# Reading a nanobody interface on pyrroloquinoline quinone biosynthesis protein D

The target is pyrroloquinoline quinone biosynthesis protein D from Sphingomonadales; the binder is a nanobody. Each chain is numbered sequentially.

Target sequence: MTDALRKLDDTYSETAIDDEIVLMSLRSGDFFSLQGTARSIWLLIDGSRTRANIVAALAAEYGVEPGAIAPDLDAFVAELQGVGVLAGG

Starting binder sequence: EVQLVESGGGVVQPGGSLRLSCVASRITGFMALMAWYRQTPGNQRDWLATIILIGRTEYADSVKGRFTVSRDNAKNTVYLQMNSLRPEDTALYYCRDEARGYWGQGTLVTVSS

The two are predicted to dock like this:
Amino acid sequence: MTDALRKLDDTYSETAIDDEIVLMSLRSGDFFSLQGTARSIWLLIDGSRTRANIVAALAAEYGVEPGAIAPDLDAFVAELQGVGVLAGG
Amino acid sequence: EVQLVESGGGVVQPGGSLRLSCVASRITGFMALMAWYRQTPGNQRDWLATIILIGRTEYADSVKGRFTVSRDNAKNTVYLQMNSLRPEDTALYYCRDEARGYWGQGTLVTVSS
């Protein structure tokens, strides 16, 4: 089984404005602003990339070992799952 | 090694306000899950507030409505705005990287008349 991260597209609407992506939860009506690294991660989640794939990309971007940045990615993924826009958890 | 640095503490009268800041001394990540705690002498550290990368927040009941946590992702900085301060808010205030378990050194807030 692949561990690719998966967006739950029927749970939110998405609007791109300049360098920002705004998600609106269709369940709660809450808005989430994704800028910078958050926006980059969101765009990398295309249904084919695993957690490990994204960690590797971020590690290269920040010039650090994957283990140094993995905790931040894991926390962000868990929060996206917690607000219901990302599968799993 | 990453070190978190709190600043902005000081002495203030009851009813006053202070804004605390927390920044990593070396940035090795993006501070995805951050929290504020406080500690009085002889007691455990008490959780106050949590903020995630997308700006969602949670608060302890004791500070809800008076304290606001926020972040500036361009500066990799987390803030704690403290309003309507009371003598019982006197404590050493810490930020914590919850994803990694790292603590800052703390900044002292004293509320006294």
């Amino acid at each position: 089984m692949t561990d690719a991260l998966r967006k739950l597209d029927d749970t939110y609407s998405e609007t791109a404005i300049d360098d920002e992506i705004v998600l609106m939860s269709l369940r709660s009506g809450d808005f989430f602003s994704l800028q910078g690294t958050a926006r980059s991660i969101w765009l990398l989640i295309d249904g084919s990339r695993t957690r490990a794939n994204i960690v590797a990309a971020l590690a290269a971007e920040y010039g650090v070992e994957p283990g140094a940045i993995a905790p931040d990615l894991d926390a962000f993924v868990a929060e996206l799952q917690g607000v219901g826009v990302l599968a799993g958890g | 090694e990453v070190q978190l640095v709190e600043s902005g503490g000081g002495v203030v009268q009851p009813g006053g306000s202070l804004r605390l800041s927390c920044v990593a001394s070396r940035i090795t990540g993006f501070m995805a899950l951050m929290a504020w705690y406080r500690q009085t002498p002889g007691n455990q550290r008490d959780w106050l507030a949590t903020i995630i990368l997308i700006g969602r927040t949670e608060y302890a009941d004791s500070v809800k409505g008076r304290f606001t946590v926020s972040r500036d992702n361009a500066k990799n900085t987390v803030y704690l705005q403290m309003n309507s301060l009371r003598p019982e808010d006197t404590a050493l205030y810490y930020c914590r990287d919850e994803a990694r378990g790292y603590w800052g050194q703390g900044t002292l807030v004293t509320v006294s008349s």

Every structure and binding outcome below is computed, not measured, so experiments could disagree.

1. If we swap G29P/I54P into the starting design, the current lead, does the binder hold onto the target any differently? Yes, it is predicted to lose hold, so the lead stays as it is. G29, in the first binding loop (CDR1), only grazes the target's Y62, I69 and D72. I54, in the second loop (CDR2), lies against the target's F32, L34 and F76. The model settles on no clear placement for the variant, so its new contacts are unknown. One likely factor is that proline is smaller than isoleucine and fills less of that greasy patch.

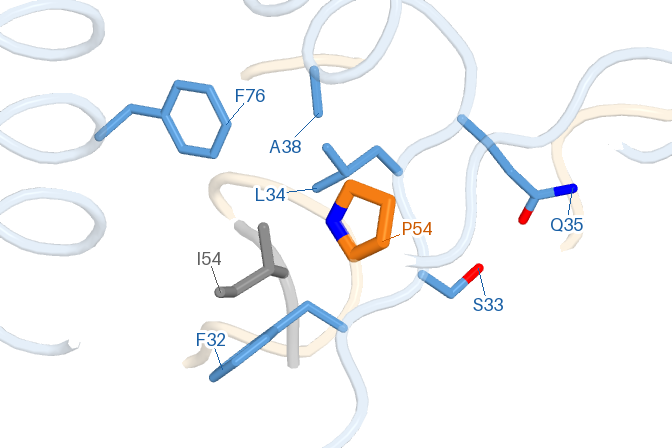
Close-up of I54P, with the old side chain in gray, the new one in orange, and target residues including F32, L34 and F76 in blue. Throughout, dashed lines are the polar contacts of just the one model drawn; the text counts only contacts that most of the models share.

2. Compared with the current lead, does A32V/A99V improve binding to the target? No, binding is predicted to be on a par, and neither edit is kept. In CDR1, A32 touches the target's D72 and makes a backbone H-bond to it. V32 gives up that bond but reaches the target's A75 and F76 as well as D72. In the third loop (CDR3), V99 rests on the target's P71 just as A99 did. M31 also loses its backbone H-bond to D72. The extra greasy contact may simply offset the lost H-bonds.

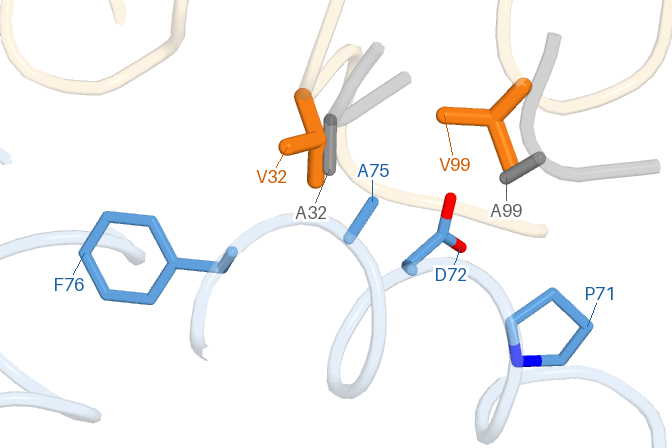
Close-up of A32V and A99V, with the target's P71, D72, A75 and F76.

3. Does the A32V/I52Y candidate bind the target more tightly or more loosely than the current lead? Neither; it is predicted to bind about as well, and the lead is unchanged. V32 again trades the backbone H-bond to the target's D72 for contact with A75 and F76. In CDR2, Y52 lies against the target's E79, as I52 did. Elsewhere, I54 gains contact with E79, while F30 loses L58 and A99 loses P71. These gains and losses plausibly cancel.

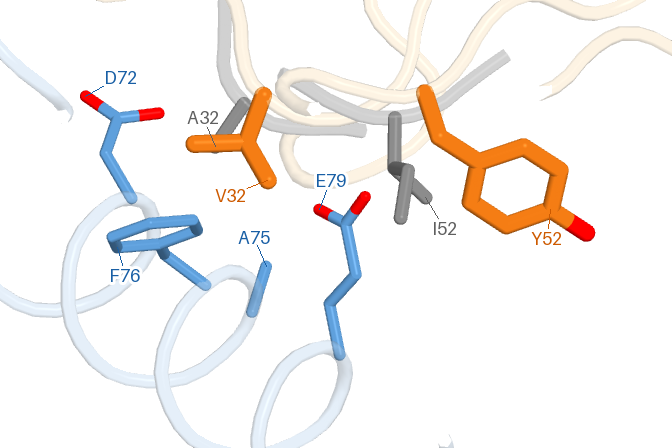
Close-up of A32V and I52Y, with the target's D72, A75, F76 and E79.

4. Does F30S/R100S compromise binding? Yes, binding is predicted to be compromised, and the lead stands. F30, in CDR1, nestles among the target's T37, I41, L58, Y62, I69 and D72, and its backbone H-bonds to D72. R100, in CDR3, forms a salt bridge with D72 and an H-bond to the backbone of A68. The variant has no clearly modelled placement. Serine is small and uncharged, so it probably can replace neither the ring's greasy contact nor the arginine's charge, though the pair does not show which loss matters more.

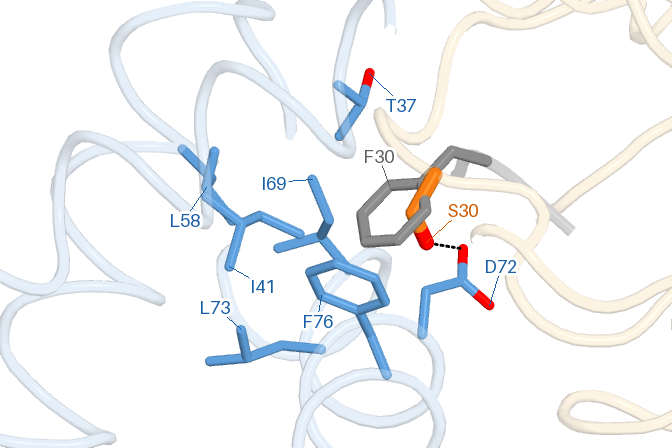
Close-up of F30S, with target residues including T37, I41, L58, I69 and D72.

5. Is this a worse binder after G29D/L53A than the current lead is? Yes, it is predicted to bind worse, so both edits are dropped. G29 has only light contact with the target. L53, in CDR2, presses on the target's A38 and F76. The model gives no reliable picture of the variant's contacts. Alanine is much smaller than leucine and likely covers less of that apolar surface, but the new charge at position 29 could also contribute.

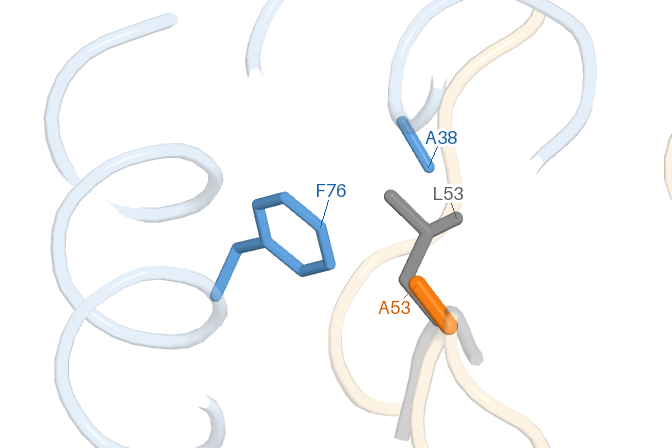
Close-up of L53A, with the target's A38 and F76.

6. If we swap in I52Y/A99V, does the binder hold onto the target any differently? Yes, it is predicted to hold on far better, and both edits carry forward into a new current lead. Y52 still meets the target's E79 and V99 still meets P71, so the direct partners do not change. Nearby, I54 gains a backbone-to-backbone H-bond with the target's S33 and contact with E79, while R56 loses V83 and R100 loses P71. Tyrosine and valine are both larger than alanine, and valine may cover P71 more fully than alanine did, but the contacts do not explain so large a gain. Each edit was near neutral when paired with A32V, so neither earns the credit alone.

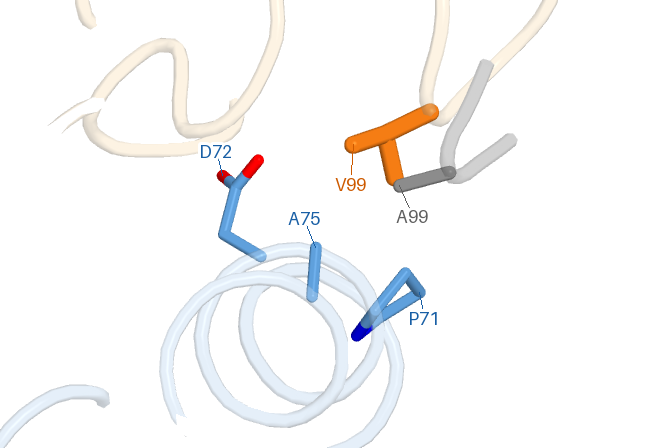
Close-up of A99V, with the target's P71, D72 and A75.

7. Compared with the current lead, does T28Q/A32Q improve binding? No, binding is predicted to decline, and Y52 and V99 remain the only changes carried. Position 28, in CDR1, only brushes the target before and after. Q32 loses both the contact with the target's D72 and the backbone H-bond to it. In exchange it touches A75 and F76 and H-bonds to E79. A polar side chain against those two apolar residues may be a poor match, even with the new H-bond.

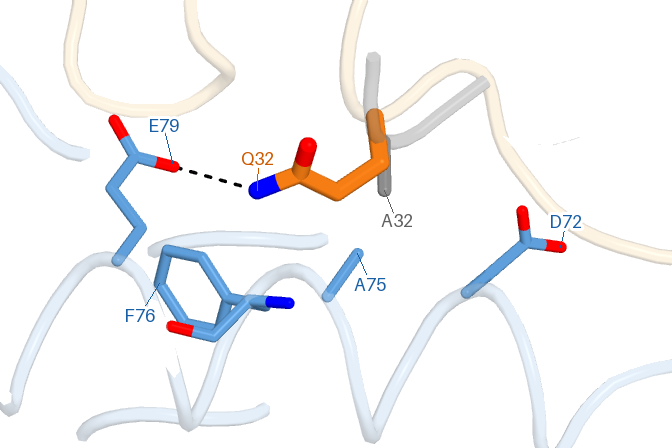
Close-up of A32Q, with the target's D72, A75, F76 and E79.

8. Does F30I/Y52M bind the target more tightly or more loosely than the current lead? More loosely, the model predicts, so the lead is kept. I30 still touches the target's T37, Y62 and D72, but it loses I41, L58, I69 and L73 along with the backbone H-bond to D72. M52 stays against E79. L53 and I54 each gain a backbone H-bond to E79, which evidently does not make up the difference. Isoleucine is greasy like phenylalanine but has no ring, and it probably fills this site less well.

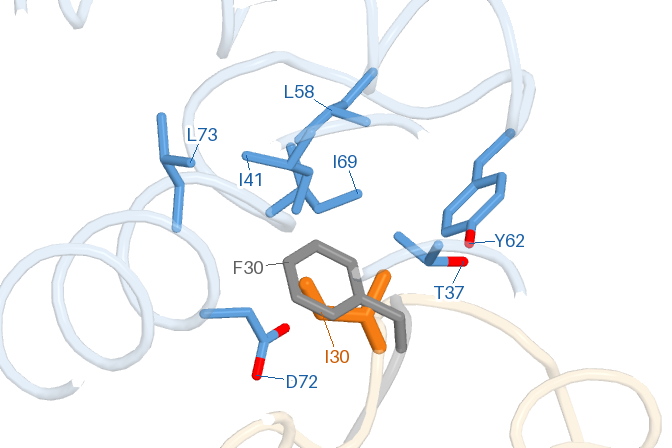
Close-up of F30I, with target residues including T37, I41, L58, Y62, I69 and D72.

9. Does Y52L/R56K compromise binding? Yes, severely, by prediction, and neither edit is adopted. L52 keeps its contact with the target's E79 but lacks tyrosine's ring and hydroxyl. Next along CDR2, R56 only skims E79, and K56 only skims V83, with the positive charge retained. L53 and I54 even gain backbone H-bonds to E79. The contacts therefore do not explain the size of the drop.

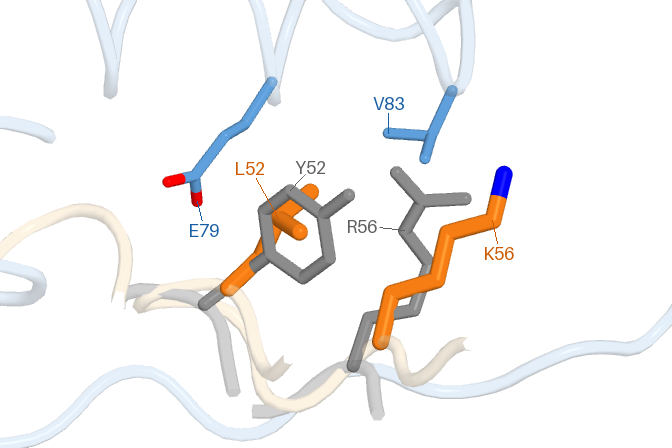
Close-up of Y52L and R56K, with the target's E79 and V83.

10. Is this a worse binder after T28N/Y52G than the current lead is? No, it is predicted to bind about the same, and the lead stays put. N28 grazes the target's V64, where T28 grazed A68 and I69. G52 has no side chain to lay on E79 and only brushes it. Yet the backbones of L53, I54 and R56 all now H-bond to E79, at the cost of I54's backbone bond with S33. Those new bonds may compensate for the missing ring.

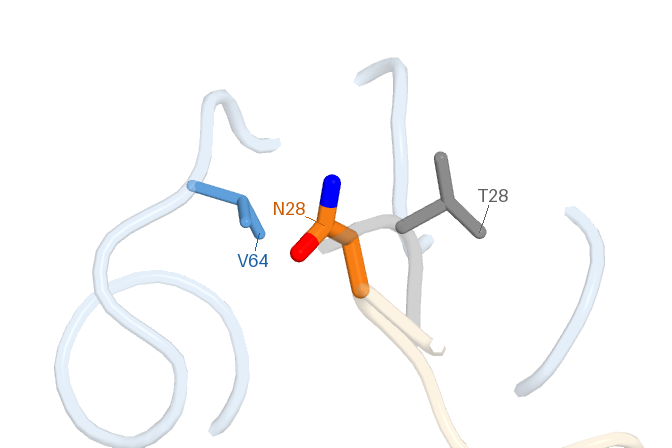
Close-up of T28N, with the target's V64.

11. If we swap in F30P/L53Y, does the binder hold onto the target any differently? Yes, it is predicted to lose much of its hold, so F30 and L53 stay. P30 touches the target's A38, I41, D72 and F76, but loses T37, L58, Y62, I69 and L73, plus the backbone H-bond to D72. Y53 gains H-bonds to the backbone of S33 and Q35 while still lying on A38 and F76. Proline is smaller than phenylalanine and has no aromatic ring, which may leave the site around position 30 poorly filled, whatever Y53 adds.

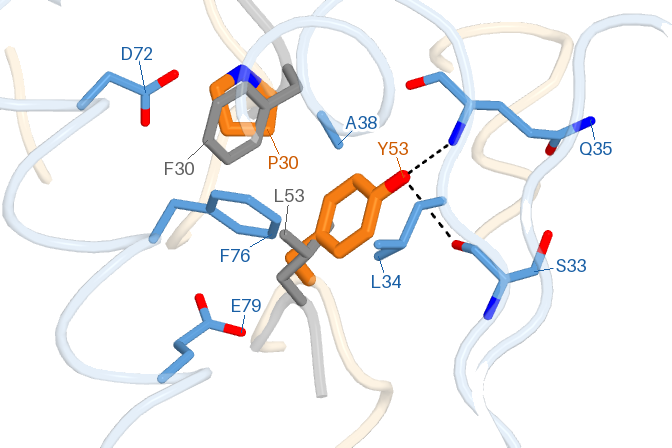
Close-up of F30P and L53Y, the old binder laid onto the new pose, with target residues including S33, Q35, A38, D72, F76 and E79.

12. Compared with the current lead, does T28D/A32V improve binding? Yes, binding is predicted to improve, and both edits join Y52 and V99 in a new current lead. D28 still makes only light contact, now with the target's Y62, V64 and I69. V32 loses the backbone H-bond to D72 but covers D72, A75 and F76. L53 and I54 gain backbone H-bonds to E79, while F30 loses L58 and Y62. Valine's apolar side chain suits A75 and F76, which may help, but T28D arrives with it and the credit cannot be divided.

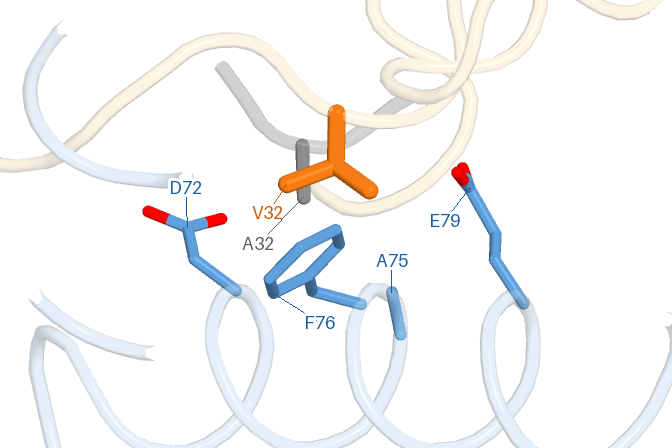
Close-up of A32V, with the target's D72, A75, F76 and E79.

13. Does Y52F/V99S bind the target more tightly or more loosely than the current lead? More loosely, according to the model, so Y52 and V99 are retained. F52 keeps the ring and the contact with the target's E79, losing only the hydroxyl. V99 rests on P71 and A75, whereas S99 loses P71 and merely grazes A75. The binder's D97 also comes near the target's D72, and these like charges repel. Serine is smaller and more polar than valine, a likely disadvantage here, though Y52F may share the blame.

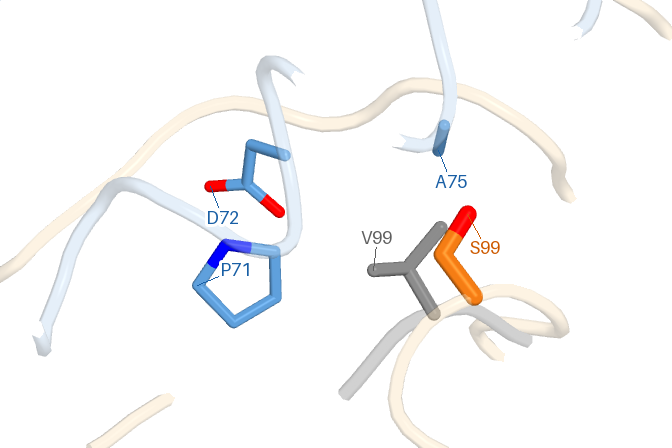
Close-up of V99S, with the target's P71, D72 and A75.

14. Does G29D/I54V compromise binding? Yes, heavily, by prediction, and the lead is unaltered. I54 now sits against the target's F32, F76, E79 and V83 and makes a backbone H-bond to E79. G29 still makes only slight contact. No dependable placement emerges for the variant. Valine is greasy too, but smaller than isoleucine, and may fill the site less fully. D29 could equally be responsible.

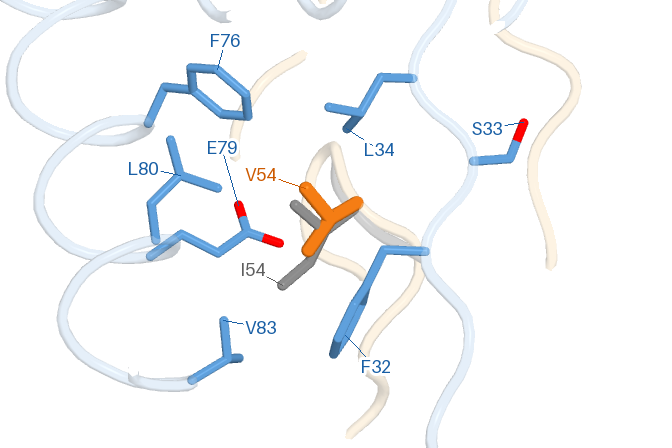
Close-up of I54V, with target residues including F32, L34, F76, E79 and V83.

15. Is this a worse binder after F30N/L53I than the current lead is? Yes, far worse, the model predicts, and both original residues stay. F30 contacts the target's T37, I41, I69 and D72, with its backbone H-bonded to D72. L53 covers A38 and F76, with its backbone H-bonded to E79. The variant's own contacts cannot be read with confidence. Asparagine is polar and has no ring, so it is probably a poor stand-in among I41 and I69. Isoleucine differs from leucine only in shape, and its share is unknown.

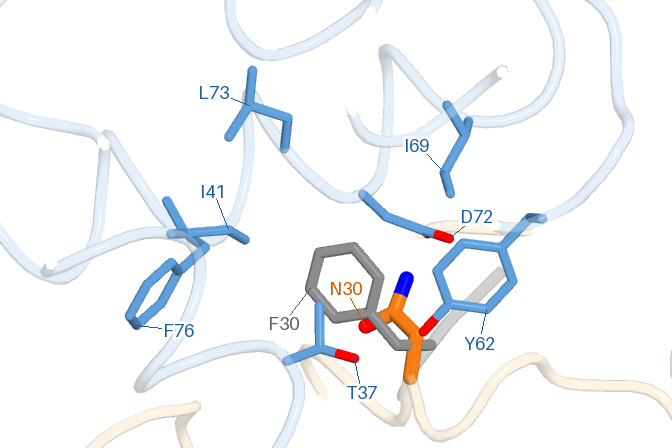
Close-up of F30N, the variant laid onto the earlier design's pose, with target residues including T37, I41, I69 and D72.

16. If we swap in L33G/Y52S, does the binder hold onto the target any differently? Yes, it is predicted to lose hold, so neither edit is carried. L33, in CDR1, just grazes the target's E79, and G33 touches nothing steadily. S52 H-bonds to E79 instead of lying against it. R26 gains a salt bridge with D72, but L53 and I54 lose their backbone H-bonds to E79. Both new residues are much smaller, and the lost coverage may outweigh the new polar links.

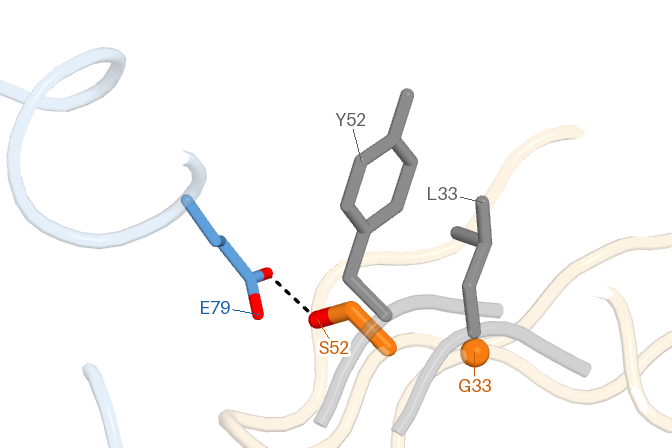
Close-up of L33G and Y52S, with the target's E79.

17. Compared with the current lead, does R56G/R100A improve binding? No, binding is predicted to decline, and both arginines stay. R56 lies against the target's F32, and G56 makes no lasting contact. R100 H-bonds to the backbone of A68 and forms a salt bridge with D72; A100 does neither. Losing a positive charge beside the negative D72 is a plausible cause, though the loss at position 56 comes with it.

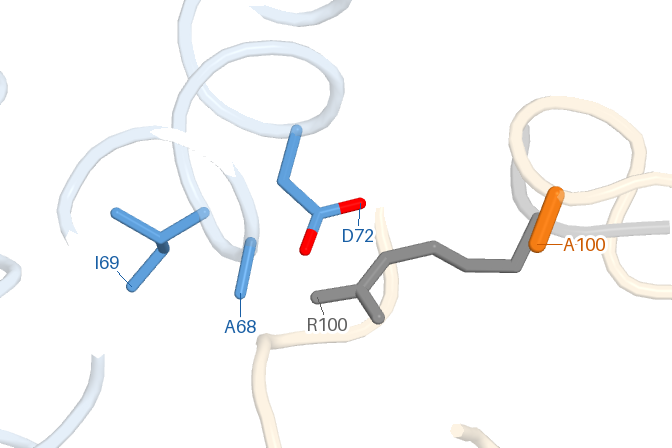
Close-up of R100A, with the target's A68, I69 and D72.

18. Does F30L/Y52L bind the target more tightly or more loosely than the current lead? Far more loosely, by prediction, and the lead holds. L30 keeps the target's T37, I69 and D72 and adds Y62, but loses I41 and the backbone H-bond to D72. L52 still meets E79. I54 loses its contact with E79, V99 loses A75, and the binder's D97 nears the like-charged D72. Both edits remove an aromatic ring, which may be what costs binding.

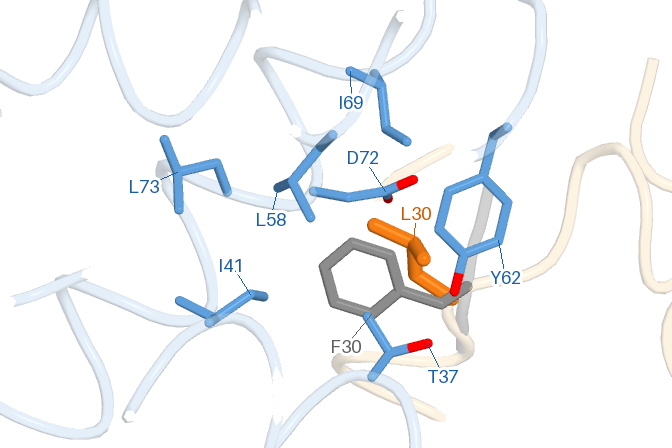
Close-up of F30L, with target residues including T37, I41, Y62, I69 and D72.

19. Does F30H/Y52K compromise binding? Yes, badly, the model predicts, and neither edit is taken up. The variant has no trustworthy placement, so only the old contacts can be discussed: F30 among the target's T37, I41, I69 and D72, and Y52 against E79. Histidine keeps a ring but is more polar than phenylalanine, probably a drawback beside I41 and I69. Lysine's charge is opposite to E79's, yet any attraction does not rescue the pair.

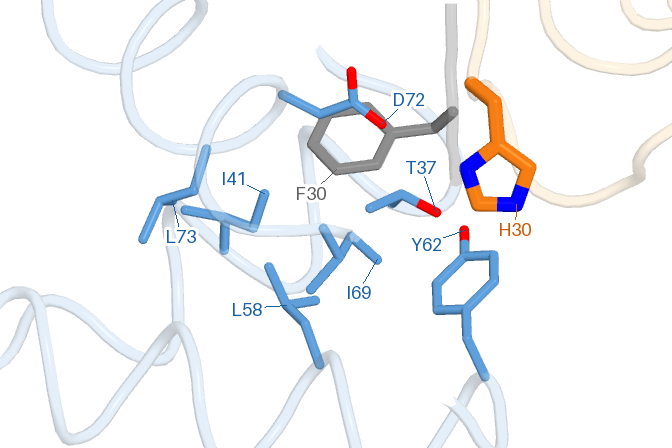
Close-up of F30H, the variant laid onto the earlier design's pose, with target residues including T37, I41, Y62, I69 and D72.

The overall best is the candidate from question 12, which carries T28D/A32V/I52Y/A99V and is predicted to bind far better than the starting design.

Final binder sequence: EVQLVESGGGVVQPGGSLRLSCVASRIDGFMVLMAWYRQTPGNQRDWLATIYLIGRTEYADSVKGRFTVSRDNAKNTVYLQMNSLRPEDTALYYCRDEVRGYWGQGTLVTVSS

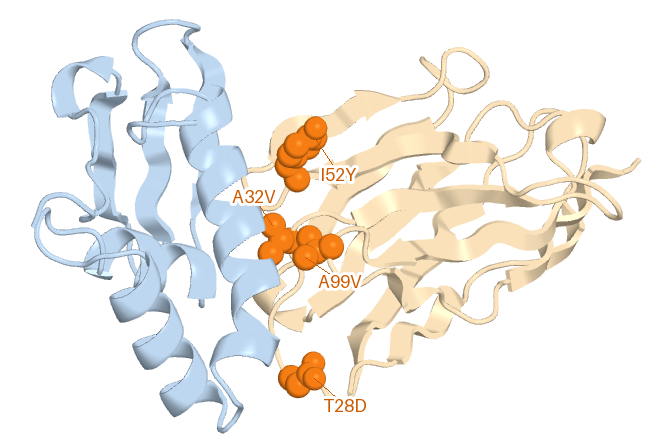
The whole final complex, with the target in pale blue, the binder in pale orange, and the side chains that differ from the start as orange spheres.

What does this target want from a binder? Every candidate changes two residues at once, so these lessons are what the predictions favor, not proof for any single residue. Position 30 has the most consistent record: it wants phenylalanine, a ring that is also greasy, to sit among the target's T37, I41 and I69. Serine, isoleucine, proline, asparagine, leucine and histidine all accompany declines.

L53 and I54 cover the apolar patch around the target's A38, F32 and F76, and every replacement tried there, larger or smaller, coincides with a loss. At position 32, valine is neutral or better, while glutamine goes with a decline. At position 99, valine appears in the large gain and serine in a loss. R100 should keep its positive charge to face D72.

Position 52 is less settled: tyrosine is part of the best design, yet glycine, paired with T28N, holds level. Position 28 makes only light contact and accepts aspartate or asparagine in some pairings. Avoid polar or undersized side chains at positions 30, 53 and 54, be wary of replacing G29, and do not expect extra contacts alone to mean stronger predicted binding.